A lone tryptophan sits on a helix at one side of this binding site, near a sheet whose strands carry both nonpolar and charged side chains. The site belongs to a Rhodospirillales protein containing a putative pyridoxamine 5'-phosphate oxidase domain, and the binder is a helical miniprotein of 90 residues. All structures and binding effects here are computed rather than measured, so they may be mistaken.

Target sequence: MDEGLASFLEEPVMIIVGTQADGYLPEIARAAGAVLEADRAALHLMVSAWQWPETIANLRANRRITATFSRPADYETYQLKGTVTAIAPPTLEQQARATRYLAEIGEVLAGFGLAPEISAPWRVARDLLALRFVPEAVFVQTPGATAGQKR

Starting binder sequence: SSEKVKEAKRLIYQLAEKIIRGEDASQMLNDIQLAVLKAVNEAKDPEDKDKLTISGFVLFLIRIFLGAMEDKPSPENLKEWLDKILAPIN

This is the structural model for those sequences.
Amino acid sequence: MDEGLASFLEEPVMIIVGTQADGYLPEIARAAGAVLEADRAALHLMVSAWQWPETIANLRANRRITATFSRPADYETYQLKGTVTAIAPPTLEQQARATRYLAEIGEVLAGFGLAPEISAPWRVARDLLALRFVPEAVFVQTPGATAGQKR
Amino acid sequence: SSEKVKEAKRLIYQLAEKIIRGEDASQMLNDIQLAVLKAVNEAKDPEDKDKLTISGFVLFLIRIFLGAMEDKPSPENLKEWLDKILAPIN
């Protein structure tokens, strides 16, 4: 994973987690931040099991994950597909990152004029789990001519 | 004012119908997303800006769902799924 993508993934961008049970509807959840491992081979996503129990159930069943990172200002968007290799309670560092992320994304959304009550469901941090995610493919999903292209 | 909000809603429902029919909606999705982004940036009324921003998030969720799908669901399952995503703009 190159430095530019790594930096983008740790910005206060929208982080959307997609999962799907075989033969069932896709589930969409929101992550509360991302932390890259030092070698950039994997990242940890914090997801509320309280808010998104079906997402956690899908991951326990088949481990397949799509994580989409999108900057609200211009919709620059990257979609990472891969496998969850661990689901665990967050470490103190991961919890602190989630707290900072929720504050920062709240400020970004407020800067676009969203009232706090509209963005409040985005900022749920109850019963977080840390998902260790190994990216296998990266797609550009920024709206326009390059959308859907593998990076 | 509310004319751009109504137009965004209309286009999103048309996009959803195209998706349910199994048609390639990629160009329509791109066009609507860019139009809504422009409308958000140009909106002067805060209520319109909030509603258009919500429409932008709905379109973003539609893009994410389409990209996340590994199995093609039935039209009935797609409709159920889209009803959940579109609820904020009803």

The starting binder, which serves as the first lead, meets the target mainly through helix 3, where F60, I64 and F65 lie against the sheet. Helix 2 reaches the target loops around D74 and P143, while helix 4 rests on target L25 and P26.

If we swap in R63→M/A68→K, does the binder hold onto the target any differently? Yes, it is predicted to lose much of its hold, and the current lead stays.

Both positions are on binder helix 3, where R63 hydrogen-bonds to target Q141 and A68 rests against target T66. Methionine cannot reproduce arginine's hydrogen bonding, and lysine puts a long, charged chain where a methyl group sat. Either could be responsible, and the variant cannot be placed reliably enough to show its new contacts.

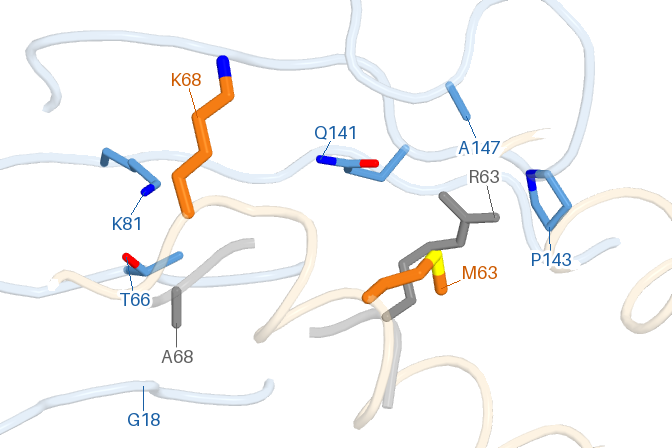
Binder mutations R63→M/A68→K are laid onto the earlier pose, with old side chains in gray, new ones in orange, and target residues including T66, K81 and Q141 in blue. Dashes in these pictures mark polar contacts in a single prediction; only those that persist from model to model count as bonds in the text.

What does T53→L/E70→N do to the interaction with the target? It loosens the predicted interaction, so neither mutation is kept.

In the current lead, T53 on helix 3 touches target L114. Binder E70, in the following loop, forms a salt bridge with target R64 and a backbone hydrogen bond to target Q20. The variant has no dependable modelled position. Losing the charge that pairs with R64 is a plausible cause, though this round does not separate the two mutations.

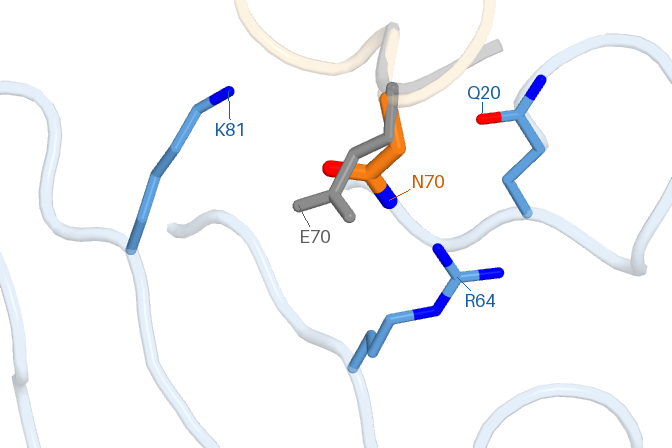
Binder mutation E70→N is shown with target Q20, R64 and K81.

Should L61→R/E80→M be avoided? Not necessarily; its computed effect on binding is neutral, and the current lead is unchanged.

Binder L61 on helix 3 only grazes target I28, and E80 on helix 4 only grazes target L25, so there seems little to lose. The new methionine finds no lasting contact. The new arginine brings its positive charge close to target R30, normally an unfavorable arrangement, yet the pair shows no clear net penalty.

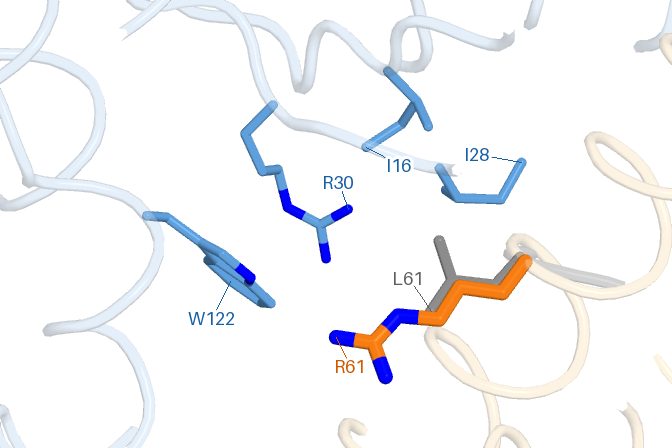
Binder mutation L61→R is shown with target I16, I28, R30 and W122.

How does M69→D compare with the current lead in affinity for the target? It is predicted to fall far short and is set aside.

Binder M69 lies in the loop after helix 3, lightly brushing target Q20, P26 and K81. Such faint contacts do not explain so large a drop, and the variant has no trustworthy placement. A short, charged side chain may disturb the loop or be costly to shield from water here.

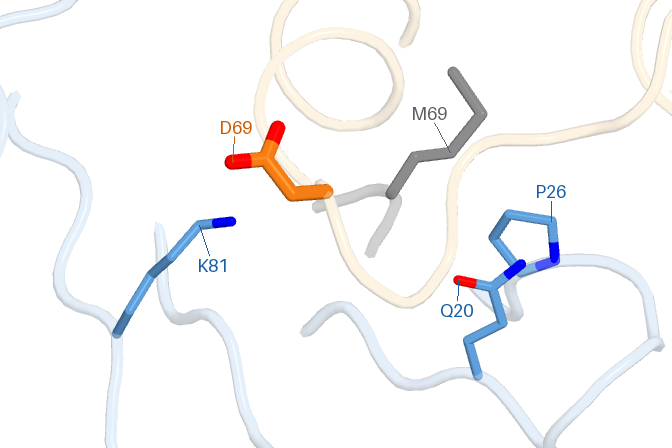
Binder mutation M69→D is laid onto the earlier pose beside target Q20, P26 and K81.

Does the binder grip any differently with R63→M/E80→D swapped in? Yes, its modelled grip is much weaker, and the current lead stands.

Binder R63 again gives up the group that hydrogen-bonds to target Q141, while E80, at the fringe near target L25, keeps its charge on a shorter chain. How the variant would sit is uncertain. Two large losses now share R63→M, which casts suspicion on it, although it is never tested alone.

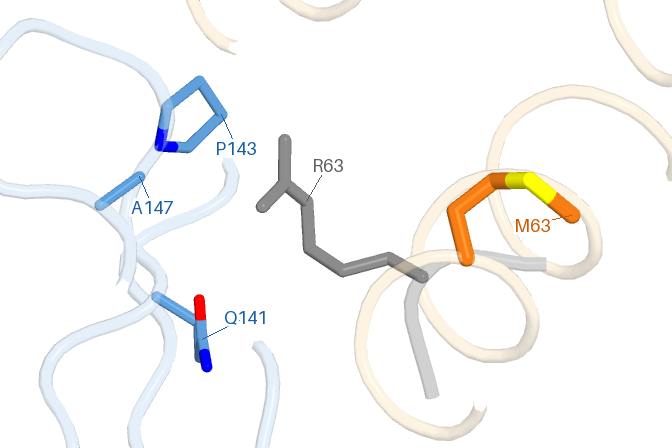
Binder mutation R63→M is shown with target Q141, P143 and A147.

Can you say what N30→E does to the interaction? It is predicted to loosen it greatly, so the asparagine stays.

Binder N30 on helix 2 lies against target G144 and hydrogen-bonds to its backbone. Glutamate is longer, negatively charged and unable to donate a hydrogen bond from its side chain, so it may suit this target loop poorly. That remains an inference, because no reliable bound arrangement emerges.

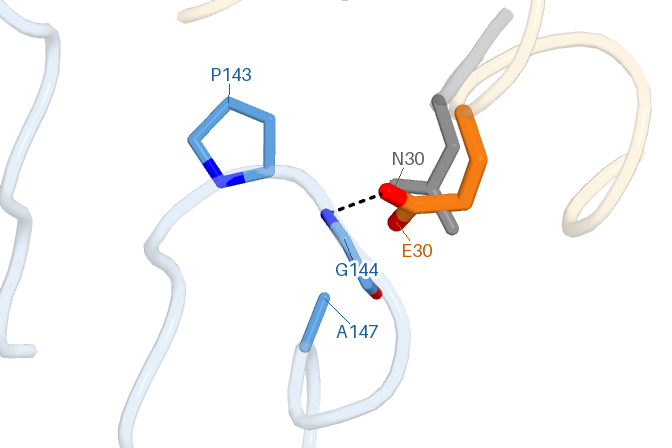
Binder mutation N30→E is shown with target P143, G144 and A147.

Is L61→D a mutation to avoid? No, it boosts predicted binding by a wide margin, and this variant becomes the current lead.

Where leucine on helix 3 merely skimmed target I28, aspartate sits against it and forms a salt bridge with target R30. Charge pairing is the likely benefit, since neither leucine nor the arginine tried earlier can offer it. Elsewhere, binder D50 gains contact with target L114, and binder I64 with target V17 and G18.

Meanwhile, binder N77 leaves target L25 and binder N30 lets go of target G144. This suggests that the earlier cost of N30→E involves more than a missing hydrogen bond.

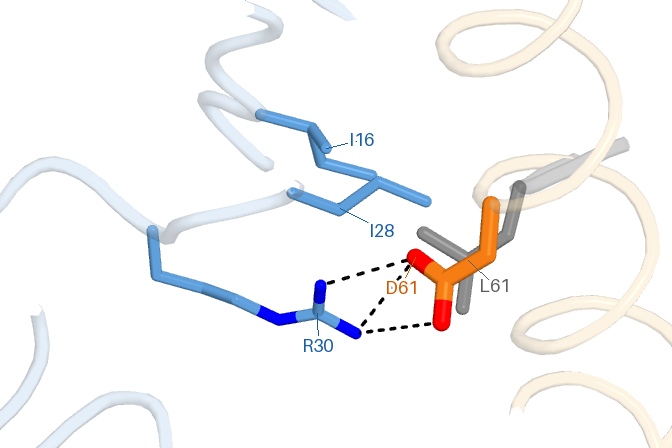
Binder mutation L61→D is shown with target I16, I28 and R30.

Where does D50→K/F57→I stand against the current lead in affinity? It outperforms the lead in the prediction, and both mutations are carried forward.

On binder helix 3, K50 keeps the aspartate's contact with target L114 and adds G113. Binder F57 touched target M14, L109 and L114, whereas the smaller, branched isoleucine meets M14 and W122, the site's tryptophan. Binder V40 also gains target F112, and binder F60 gains target P72, while binder I54, D61 and I64 lose target I118, I28 and V17, respectively. The helix may settle better into this nonpolar patch, but neither mutation can take sole credit.

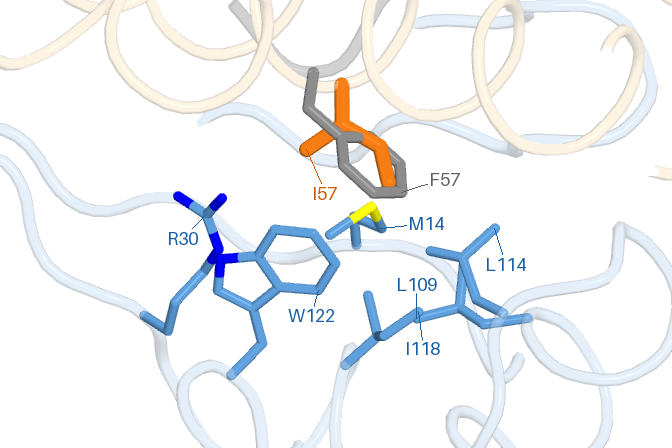
Binder mutation F57→I is shown with target residues including M14, L109, L114 and W122.

If we bring in I64→A/D71→K, does the binder's hold change? Yes, it is expected to hold on better, and the variant takes over as the current lead.

Binder I64 on helix 3 spread across target I16, G18, I28, T66, A67 and T68, and alanine keeps only I16 and T68. In the binder loop, D71 hydrogen-bonded to the backbone of target G23, whereas K71 uses its own backbone to bond to target Q20. Binder N30 also regains its bond to target G144. A smaller side chain might let the helix sit more comfortably on the sheet, though the gain could equally come from the loop.

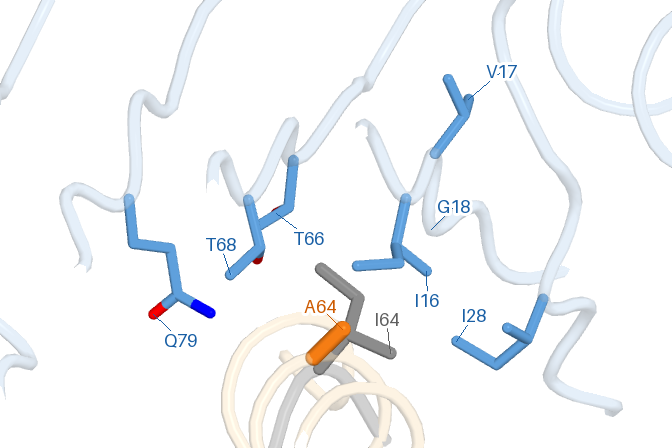
Binder mutation I64→A is shown with target residues including I16, G18, I28 and T68.

What effect does W81→A have on the interaction? Nothing notable; the modelled interaction holds, and the current lead keeps its tryptophan.

Binder W81 on helix 4 hydrogen-bonds to the backbone of target P26 and leans on target E27. Alanine retains only a glancing touch on P26. Since this mutation comes alone, those contacts appear to add little net strength in the prediction.

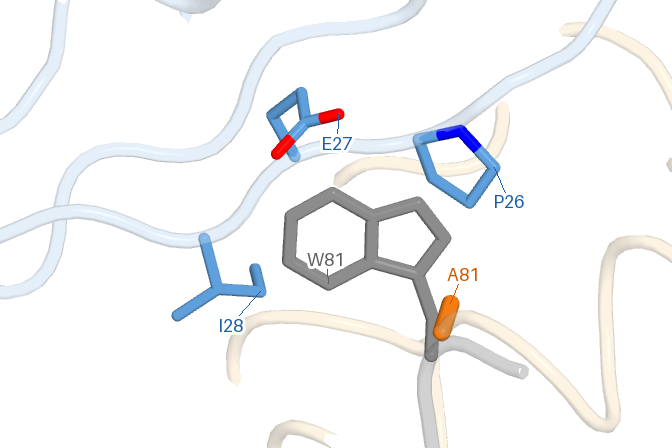
Binder mutation W81→A is shown with target P26, E27 and I28.

Should we steer clear of K50→M/F65→A? Not necessarily; predicted binding is about the same, though the pair is not adopted.

On helix 3, M50 touches target G113 and L114 as lysine did, and adds a backbone-to-backbone hydrogen bond with target F112. Binder A65 keeps target I28 but loses the ring's reach to P26, and binder W81 slips off target E27. These changes may each be minor, or they may cancel.

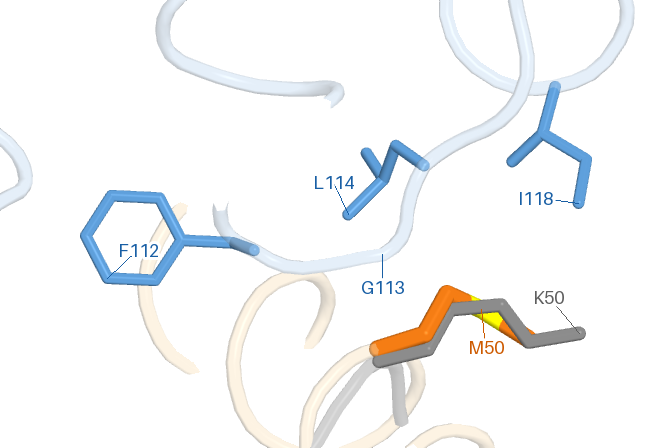
Binder mutation K50→M is shown with target F112, G113, L114 and I118.

How does the affinity of Q33→E/W81→A compare with that of the current lead? The two match closely in the computation, so the lead stays.

Glutamate at binder position 33 on helix 2 lies against target Y75 and P143, just as the similarly shaped glutamine did. Binder A81 again only brushes target P26. Binder K84 gains a salt bridge with target E27, and binder D61 and P73 pick up target I28 and Y24, respectively, while binder I54 loses target L114. Even with an added salt bridge, the rearrangement brings no clear benefit.

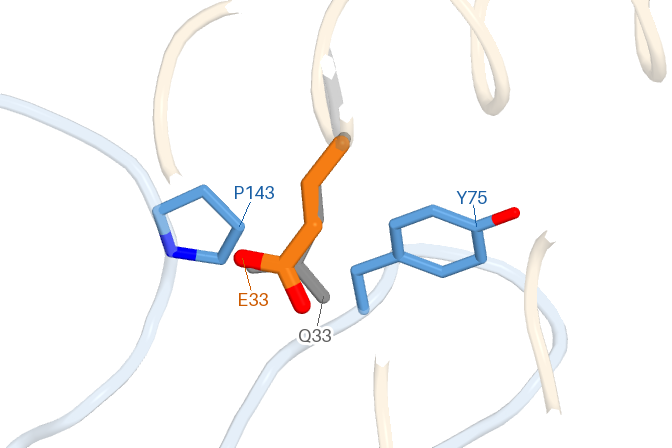
Binder mutation Q33→E is shown with target Y75 and P143.

With G67→N/A68→N swapped in, does the binder hold on any differently? Not really; the predicted hold is as before, and the current lead remains.

At the end of helix 3, N67 preserves glycine's backbone hydrogen bond to target K81. Binder N68 keeps alanine's contact with target G18, touches and hydrogen-bonds to target T66, and bonds to the backbone of target T19. Binder K71 adds a bond to target Y24, and binder N30 settles against target G144. The new hydrogen bonds may only repay the cost of taking polar groups out of water.

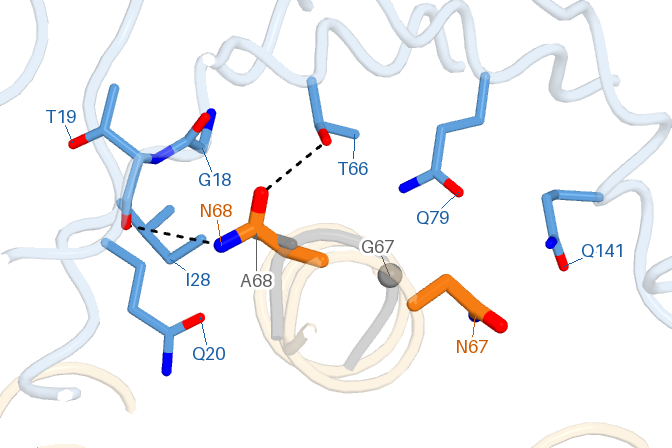
Binder mutations G67→N/A68→N are shown with target residues including G18, T19, Q20 and T66.

What happens to the interaction with T53→E/M69→Q? It is predicted to hold steady, and neither mutation is carried forward.

Binder T53 on helix 3 touches target F112 and L114, while glutamate keeps only F112. In the loop, Q69 grazes target Q20 as methionine did. Binder E70 gains packing against target R64, and binder V40 loses target F112. The contrast with M69→D suggests that position 69 accepts a neutral polar chain more readily than a short acidic one, although the surrounding sequence also differs.

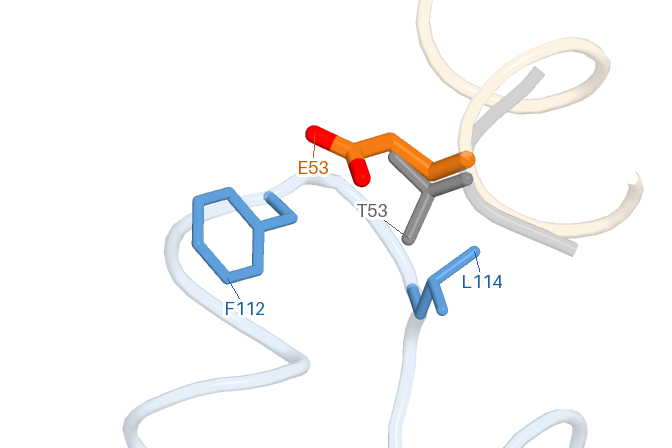
Binder mutation T53→E is shown with target F112 and L114.

Should V36→W/E70→D be avoided? Yes, computed binding drops, and the current lead is retained.

On helix 2, tryptophan rests against target Y75, which valine scarcely reached. In the loop, D70 keeps the backbone hydrogen bond to target Q20 but loses the salt bridge with target R64, probably because aspartate is too short. Together with the E70→N round, this suggests that both charge and reach matter, though each replacement comes with a second mutation that could contribute.

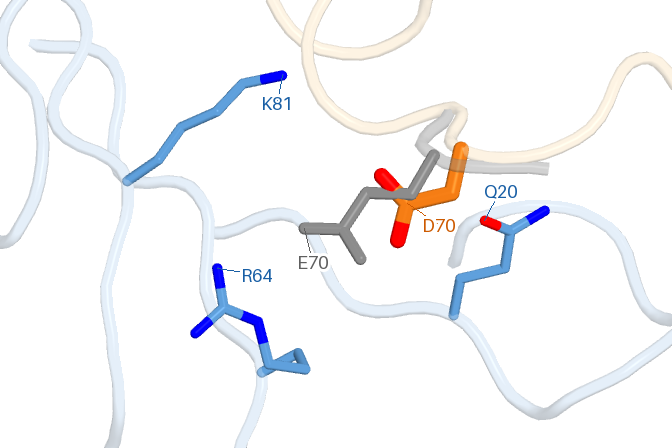
Binder mutation E70→D is shown with target Q20, R64 and K81.

The best design overall is the lead established in the ninth round, carrying D50→K/F57→I/L61→D/I64→A/D71→K. It ranks far above the start in predicted binding, and its interface is modelled with confidence.

Final binder sequence: SSEKVKEAKRLIYQLAEKIIRGEDASQMLNDIQLAVLKAVNEAKDPEDKKKLTISGIVLFDIRAFLGAMEKKPSPENLKEWLDKILAPIN

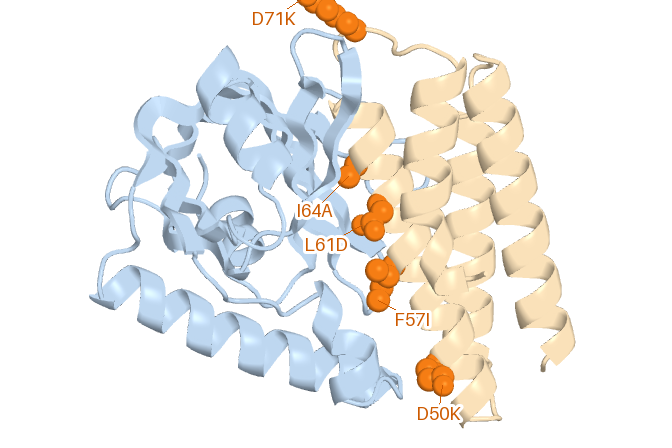
The whole final complex is shown with the target in pale blue, the binder in pale orange, and side chains that differ from the start as orange spheres.

For this target, the predictions favor a helix with a nonpolar face and well-placed charges. The clearest preference is for aspartate at binder position 61, opposite target R30. Nearby, binder I57 meets target M14 and W122, the ring of binder F60 covers target M14, S70, P72 and Y75, and the small binder A64 fits over target I16 and T68. Support for I57 and A64 comes jointly with K50 and K71, respectively, while F60 is untested.

Around that face, the predictions favor keeping binder N30 by target G144, binder R63 by target Q141, and a full-length glutamate at binder position 70 for target R64. They argue most directly against glutamate at binder position 30 and aspartate at 69, and through paired mutations against methionine at 63 and asparagine or aspartate at 70. The binder's large rings at 81 and, less certainly, 65 appear dispensable, and extra contacts alone are no reason to expect tighter binding.